# Reading side-chain swaps in a halocyanin minibinder

The starting design is a helical minibinder of 65 residues, modelled against halocyanin, a blue copper protein from Halobacteria.

Target sequence: MERRVFLRAAAPTAAVGLAGCIGSSTPTDYDVGMGAKEFRPETLEVTAGTTVTWLNTNKQGHSVTAYEDALPDGADYFASGGFDSEQAARDDWSDSSGGTMFEGQTFEHTFEVPGEYPYFCIPHERGGMAGTVVVTAETGTASETTTTN

Starting binder: QSYVDYLRYQFGYDDEFMREDYRYIERRYPEKAEFLRQNADDYEAYRRVYNRLLAEFLREPAAAQ

The predicted pose of the binder on its target:
Amino acid sequence: MERRVFLRAAAPTAAVGLAGCIGSSTPTDYDVGMGAKEFRPETLEVTAGTTVTWLNTNKQGHSVTAYEDALPDGADYFASGGFDSEQAARDDWSDSSGGTMFEGQTFEHTFEVPGEYPYFCIPHERGGMAGTVVVTAETGTASETTTTN
Amino acid sequence: QSYVDYLRYQFGYDDEFMREDYRYIERRYPEKAEFLRQNADDYEAYRRVYNRLLAEFLREPAAAQ
């Protein structure tokens, strides 16, 4: 029903405009910010099927590059710039700084396989700029305590 | 504008980082370190050699910092 509210959206969809006017105080929604040589939050927990969005909120160039050998079995590789392996991502960065995200740019990945997904920023790896997405198979209400409104 | 200036601006590398990187290159690849010194004013020649060396240095652990 509710999503259809916007369909809401779909209908005589001033609804889309209304949603933008009513709900949005931020021009870009994101799950992980890339700050001055850090990912915020450093560890993000999501359920399987979640699409995670990274945003570079900082003037320095950054990248999102998964540690390939540490990913769960069967997981899809991910790297900003769209590389199929860690080595391909590193090679292209060394060749032309490929995969670099500039301020305001986003990168998305959908996590299907439960497990831990450590990743890093190539230009700041030596300084320890790394993070982790933890993917759980839990369904429904999270393990959170339910509280009434 | 040198390629090193671009890297300092774009990725926030400070003087200490750059000195450690130069020492790493000088120790491991003295002929390439010499090339970089001789071509410091040639942006593209410097970039092509240096960026690959920088990529290798970035993978070396800085220890727990």
């Amino acid at each position: 029903m509710e999503r259809r509210v916007f369909l809401r959206a779909a209908a005589p969809t001033a609804a889309v405009g209304l949603a933008g006017c009513i709900g949005s105080s931020t021009p870009t929604d994101y799950d992980v910010g890339m700050g001055a040589k850090e990912f915020r939050p450093e560890t993000l927990e999501v359920t399987a099927g979640t699409t995670v969005t990274w945003l570079n909120t900082n003037k320095q160039g950054h990248s999102v590059t998964a540690y390939e050998d540490a990913l769960p079995d069967g997981a899809d590789y991910f790297a900003s710039g769209g590389f199929d392996s860690e080595q391909a991502a590193r090679d292209d960065w060394s060749d032309s700084s490929g995969g670099t995200m500039f301020e305001g740019q986003t990168f998305e990945h959908t996590f299907e396989v439960p497990g831990e997904y450590p990743y890093f920023c190539i230009p700041h790896e030596r300084g320890g700029m790394a993070g982790t997405v933890v993917v759980t198979a839990e369904t429904g209400t999270a393990s959170e305590t339910t509280t009434t409104n | 504008q040198s390629y090193v200036d671009y890297l300092r601006y774009q990725f926030g590398y400070d003087d200490e980082f750059m000195r450690e990187d130069y020492r790493y290159i000088e120790r491991r690849y003295p002929e390439k370190a010499e090339f970089l010194r001789q071509n410091a004013d040639d942006y593209e020649a410097y970039r092509r050699v240096y960026n690959r060396l920088l990529a290798e240095f970035l993978r070396e652990p800085a220890a727990a910092q």

The binder docks mainly through helices 1 and 4. In helix 1, Phe11 lies against the target's Gly61, Trp93, Thr100 and Pro123. Helix 4 runs along the target's Trp93 and Ser94, and its end and the following loop meet the target's Arg126.

All structures and outcomes here are model predictions, with no experimental test behind them. Each trial is compared with the working design, the best so far. Swapped residues are always the binder's.

## Trial 1

Problem: Is the variant with Phe17 to Glu and Leu58 to Val predicted to bind worse?

Solution: Yes, far worse. In helix 2, Glu17 trades a graze of the target's Arg126 for a salt bridge with Lys37. In helix 4, Leu58 packs against the target's Trp93 and Pro123 and shares a backbone hydrogen bond with Arg126, whereas Val58 only brushes Glu125. The binder's Asn51, Leu54 and Phe57 also lose contacts, suggesting that helix 4 shifts. Either swap could be responsible.

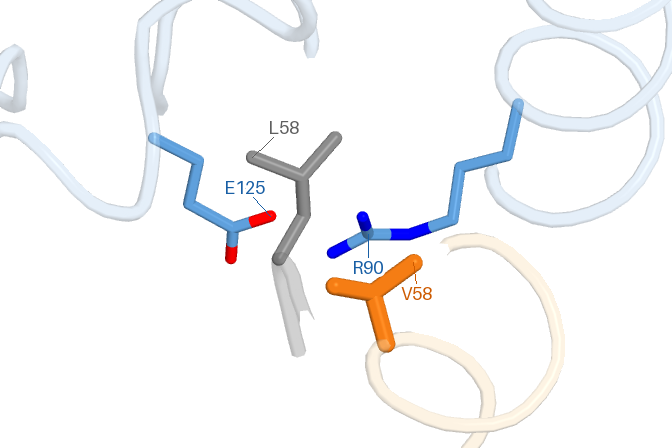
Leu58 to Val near the target's Arg90 and Glu125, with the old side chain gray, the new one orange and target residues blue. Each close-up shows one of several predicted models, with close polar atoms joined by dashes; the description keeps to bonds found in a majority of the models.

## Trial 2

Problem: What consequence do Leu58 to Ala and Arg59 to Tyr have for predicted binding?

Solution: It becomes much weaker, and no reliable pose emerges. Alanine probably covers too little of the target's Trp93 and Pro123. Replacing the loop residue Arg59 removes a like charge beside the target's Arg90, but any benefit is hidden.

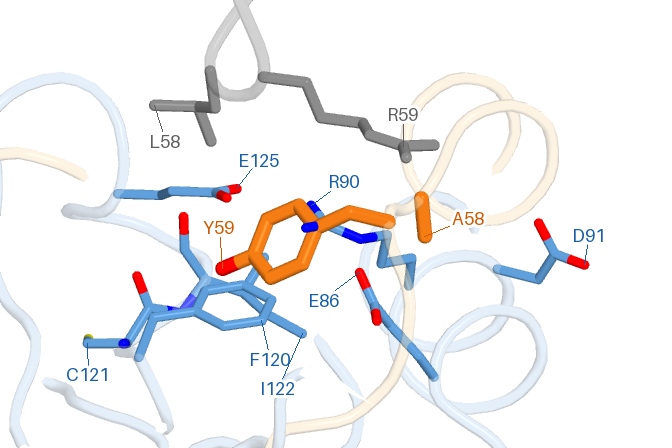
Leu58 to Ala and Arg59 to Tyr, overlaid near the target's Arg90, Ile122 and Glu125.

## Trial 3

Problem: Judge the variant with Arg52 to Asp and Leu54 to Asp: does predicted binding drop?

Solution: Yes, steeply, leaving the pose uncertain. In the working design's helix 4, Leu54 rests on the target's Trp93, and Arg52 skims Ser94 and Asp95. The swaps plausibly put one carboxylate against an aromatic ring and another near a like charge.

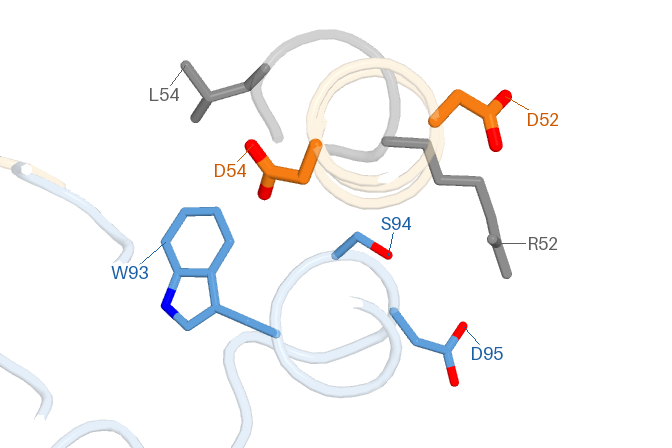
Arg52 to Asp and Leu54 to Asp, overlaid near the target's Trp93, Ser94 and Asp95.

## Trial 4

Problem: Are Gln10 to Glu and Phe11 to Asp expected to make binding worse?

Solution: Yes, far worse, with no dependable placement. Gln10 in helix 1 leans on the target's Phe102, while Phe11 fills the space by Trp93 and Pro123. Burying aspartate there would cost both packing and hydration, a likely cause, although Glu10 may contribute.

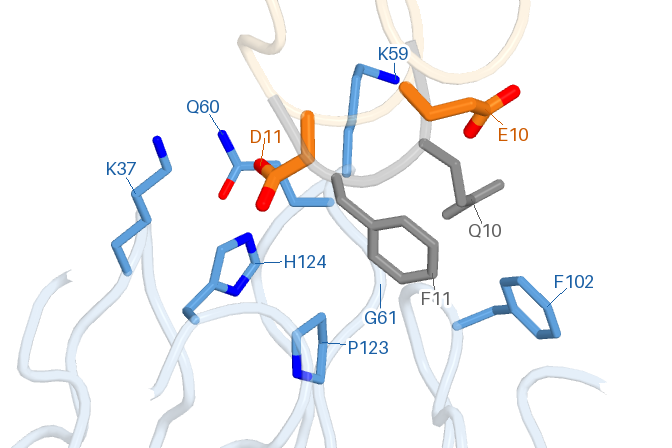
Gln10 to Glu and Phe11 to Asp, overlaid near the target's Gly61, Phe102 and Pro123.

## Trial 5

Problem: What do Glu20 to Asp and Asn51 to Ile do to modelled binding?

Solution: It becomes much weaker, and the docking is unresolved. Asn51 in helix 4 hydrogen-bonds to the backbone of the target's Trp93 and Ser94, which isoleucine's side chain cannot do. That seems the larger loss, since Glu20 in helix 2 only grazes the target's Arg126.

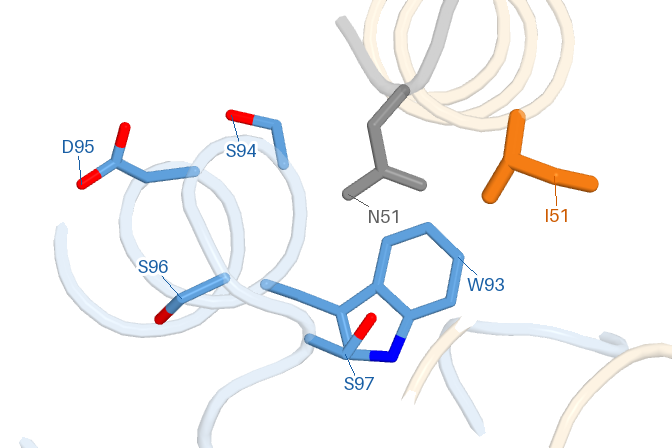
Asn51 to Ile, overlaid near the target's Trp93, Ser94 and Ser97.

## Trial 6

Problem: Judge the variant with Asp21 to Leu and Ala63 to Gly: does predicted binding drop?

Solution: No, it climbs, and this becomes the working design. Neither position 21 in helix 2 nor position 63 in the tail keeps steady contact with the target, before or after, so the contacts do not explain the gain.

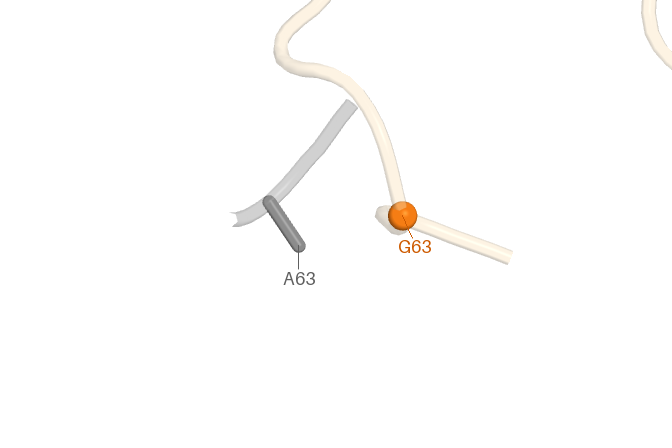
Ala63 to Gly in an overlay, with no target residue near enough to draw.

## Trial 7

Problem: Is the variant with Gly12 to Tyr and Ala55 to Glu predicted to bind worse?

Solution: Yes, worse. The loop residue Gly12 scarcely reaches the target's Gln60, while Tyr12 packs against Lys59 and Gln60. In helix 4, Ala55 rests on the target's Ser94; Glu55 also meets Trp93 and forms a salt bridge with Arg90. These additions may not repay the cost of losing a flexible glycine or partly burying a charge.

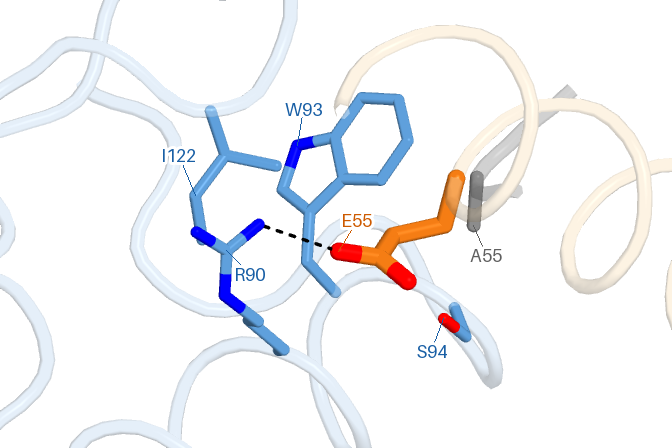
Ala55 to Glu beside the target's Arg90, Trp93 and Ser94.

## Trial 8

Problem: What consequence do Phe11 to Ala and Glu20 to Gln have for predicted binding?

Solution: It becomes much weaker, with no trustworthy pose. A methyl group probably leaves the space by the target's Trp93 and Pro123 unfilled. Glu20 forms a salt bridge with the target's Arg126 in the current working design, so removing its charge may also hurt.

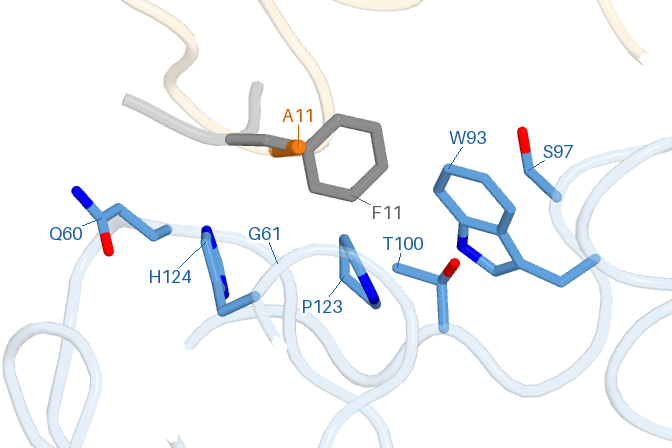
Phe11 to Ala among the target's Gly61, Trp93, Thr100 and Pro123.

## Trial 9

Problem: Judge the variant with Gln10 to Lys and Arg59 to Met: does computed binding drop?

Solution: Yes, it drops. Like glutamine, Lys10 packs on the target's Phe102 and shares a backbone hydrogen bond with Gly61. Met59 still lies against the target's Arg90, now without a like charge. These contacts offer no clear reason for the decline.

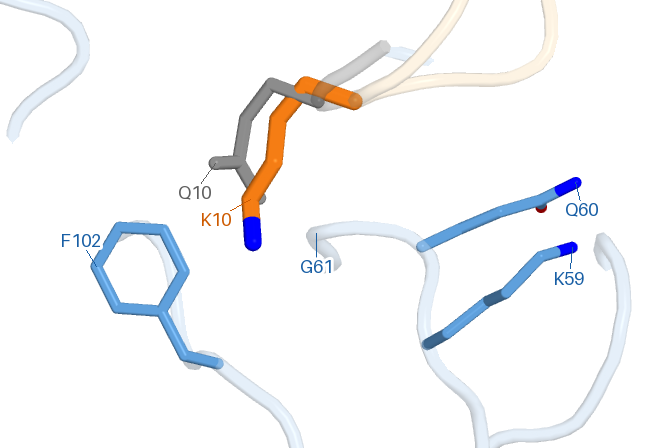
Gln10 to Lys beside the target's Gly61 and Phe102.

## Trial 10

Problem: Are Gln10 to Phe and Leu21 to Phe expected to make binding worse?

Solution: Yes, worse. Phe10 keeps the same contacts with the target's Gly61 and Phe102, and position 21 still has no steady partner. The binder's Asn51 gains packing on the target's Ser94 but loses its hydrogen bond to Trp93, and the binder's Ala55 leaves Ser94. The added bulk may disturb helix 4 indirectly.

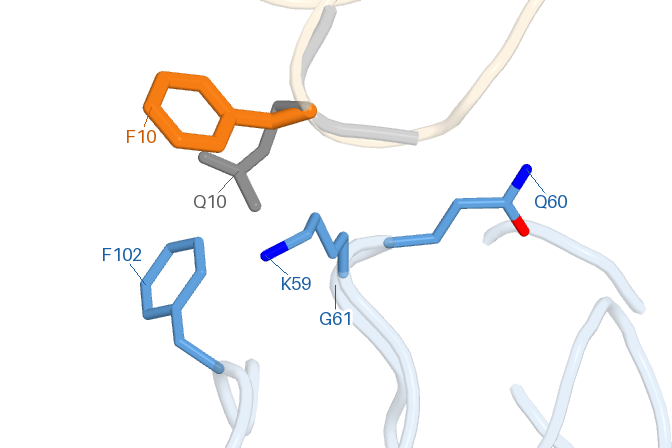
Gln10 to Phe beside the target's Gly61 and Phe102.

## Trial 11

Problem: What do Phe11 to Trp and Pro61 to Glu do to modelled binding?

Solution: It becomes much weaker. Trp11 extends phenylalanine's packing to the target's Ser97 and His124, and Glu61 in the tail turns a glancing contact with Arg126 into a salt bridge. However, the binder's Gln10 leaves the target's Phe102, while its Arg47 and Asn51 lose hydrogen bonds to the target's Asp95 and Trp93, respectively. The larger ring may wedge the surfaces apart, though losing proline could also matter.

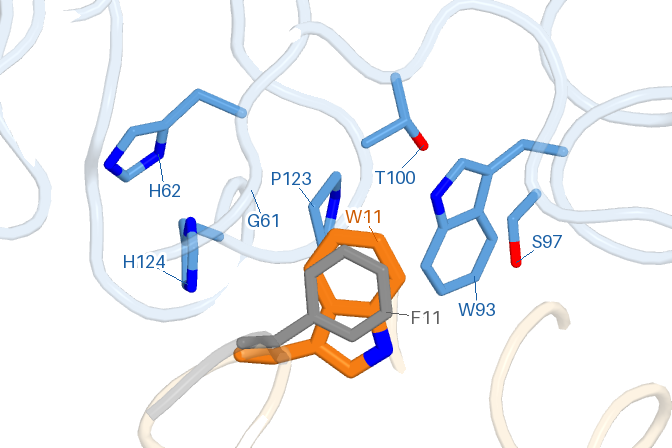
Phe11 to Trp among the target's Trp93, Ser97, Pro123 and His124.

## Trial 12

Problem: Judge the variant with Gln10 to Arg and Asn51 to Gln: does predicted binding drop?

Solution: No, it climbs, and both swaps enter the working design. Arg10 preserves the contacts with the target's Gly61 and Phe102. Gln51 gives up the hydrogen bond to the target's Ser94 but keeps the one to Trp93, packs against both, and adds a hydrogen bond to Ser97. The longer amide plausibly fits better, although its effect cannot be separated from that of Arg10.

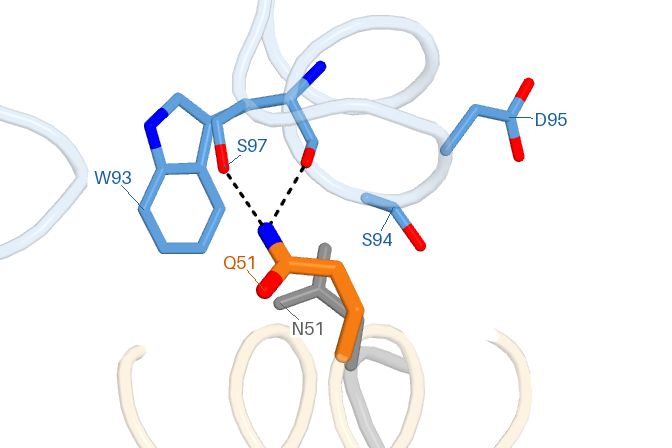
Asn51 to Gln beside the target's Trp93, Ser94 and Ser97.

## Trial 13

Problem: Is the variant with Ala55 to Glu and Phe57 to Tyr predicted to bind worse?

Solution: Yes, far worse. Glu55 keeps alanine's packing on the target's Trp93 and Ser94 and again pairs with Arg90. Tyr57, in helix 4, retains phenylalanine's packing and backbone hydrogen bond with the target's Arg126 and adds a further hydrogen bond. Contacts alone do not explain the loss, but two setbacks involving Glu55 suggest that this snug site prefers a small, uncharged residue.

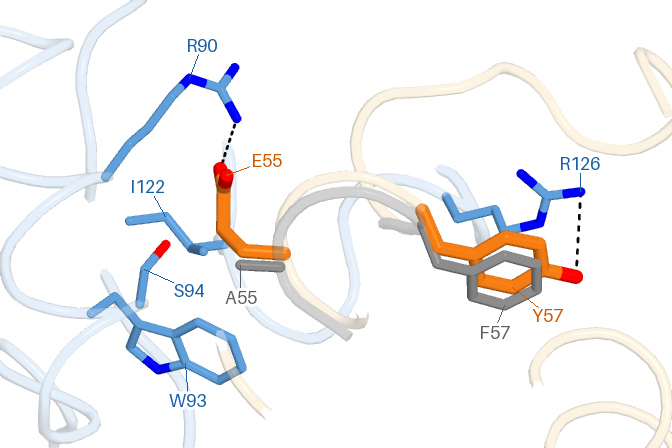
Ala55 to Glu and Phe57 to Tyr near the target's Arg90, Trp93 and Arg126.

## Trial 14

Problem: What consequence do Glu60 to Tyr and Ala62 to Met have for predicted binding?

Solution: Essentially none, and the working design stays. In the tail, position 60 hydrogen-bonds to the target's Arg126 through its backbone, which tyrosine does too. Met62 only brushes Arg126 where alanine packs against it, apparently at little cost.

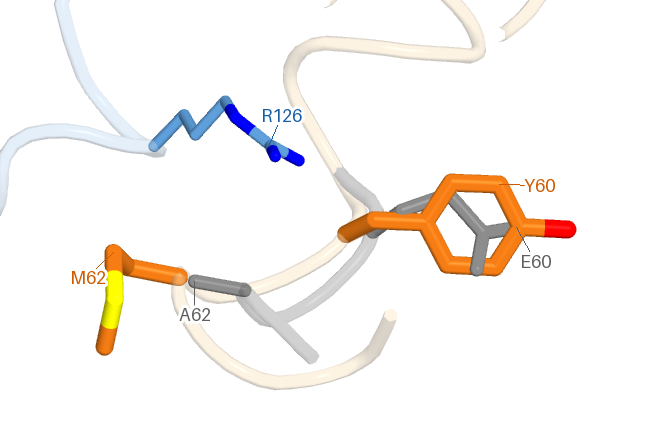
Glu60 to Tyr and Ala62 to Met near the target's Arg126.

## Trial 15

Problem: Judge the variant with Leu58 to Val and Glu60 to Ala: does computed binding drop?

Solution: No, it climbs, giving a new working design. Val58 leaves the target's Trp93 but keeps the packing on Pro123 and the backbone bond with Arg126. Position 60 exchanges its bond to Arg126 for packing on the target's Glu125, perhaps more easily without a negative charge. Val58 also appears in trial 1, so its effect seems to depend on the rest of the sequence.

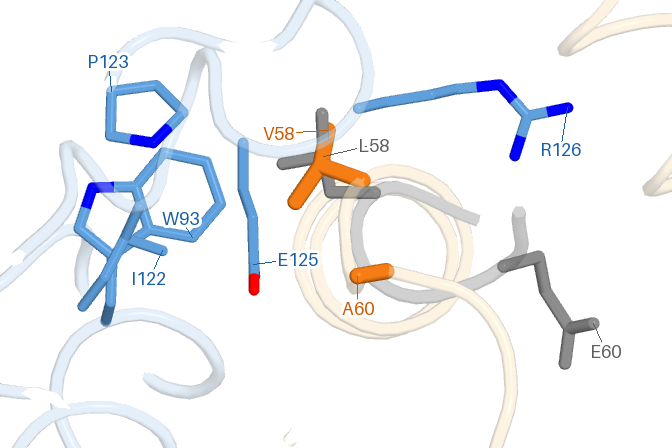
Leu58 to Val and Glu60 to Ala near the target's Pro123, Glu125 and Arg126.

## Trial 16

Problem: Are Phe57 to Tyr and Ala60 to His expected to make binding worse?

Solution: No, it stays about equal, and neither swap is kept. Tyr57 again adds a hydrogen bond to the target's Arg126, while His60 trades packing on Glu125 for a backbone bond to Arg126. Tyrosine's apparent tolerance here points further toward Glu55 as the trouble in trial 13.

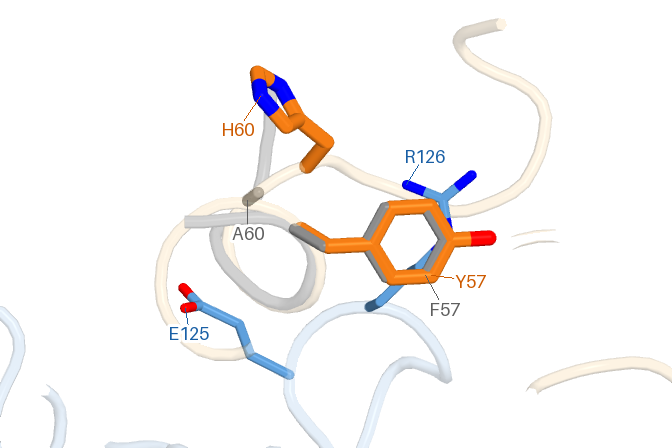
Phe57 to Tyr and Ala60 to His near the target's Glu125 and Arg126.

## Trial 17

Problem: What do Glu20 to Asn and Gln51 to Tyr do to modelled binding?

Solution: It becomes much weaker, and no pose is convincing. A rigid ring probably cannot reproduce glutamine's hydrogen bonds to the target's Trp93 and Ser97. Glu20 now only grazes the target's Arg126, but every variant replacing it fares badly, so it may share the blame.

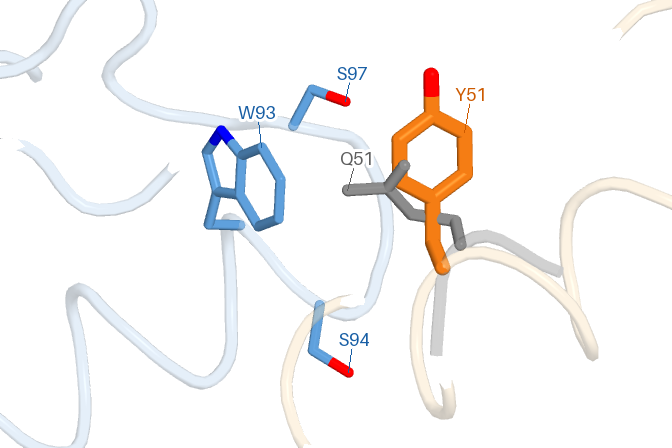
Gln51 to Tyr, overlaid near the target's Trp93, Ser94 and Ser97.

## What this target wants

The best design comes from trial 15. It carries Gln10 to Arg, Asp21 to Leu, Asn51 to Gln, Leu58 to Val, Glu60 to Ala and Ala63 to Gly, and is predicted to bind far better than the start, with a confidently modelled interface.

Final binder: QSYVDYLRYRFGYDDEFMRELYRYIERRYPEKAEFLRQNADDYEAYRRVYQRLLAEFVRAPAGAQ

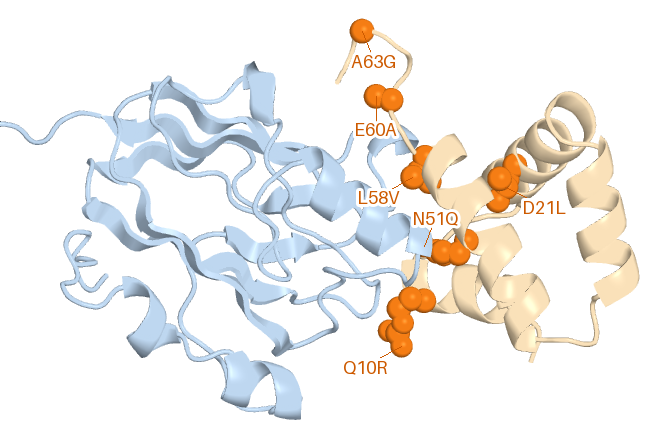
The final complex, with the target pale blue, the binder pale orange and side chains that differ from the start as orange spheres.

Because the swaps come in pairs, single-position preferences are inferences. The predictions favor a nonpolar core, with the binder's Phe11 against the target's Trp93 and Pro123, Leu54 and a small Ala55 on Trp93, and valine or leucine at 58 on Pro123. Around it they favor an amide at 51, preferably glutamine, and an aromatic ring at 57 against the target's Arg126. At the edges, the binder's Arg10 rests on the target's Phe102, Arg47 and Arg52 engage Asp95, and Ala60 meets Glu125, although position 60 tolerates variety.

The predictions argue against shrinking, enlarging or charging Phe11, placing acids at 52, 54 or 55, putting isoleucine or tyrosine at 51, or replacing Glu20. An extra salt bridge is no guarantee of improvement: preserving the fit around the target's Trp93 and Pro123 appears to matter more.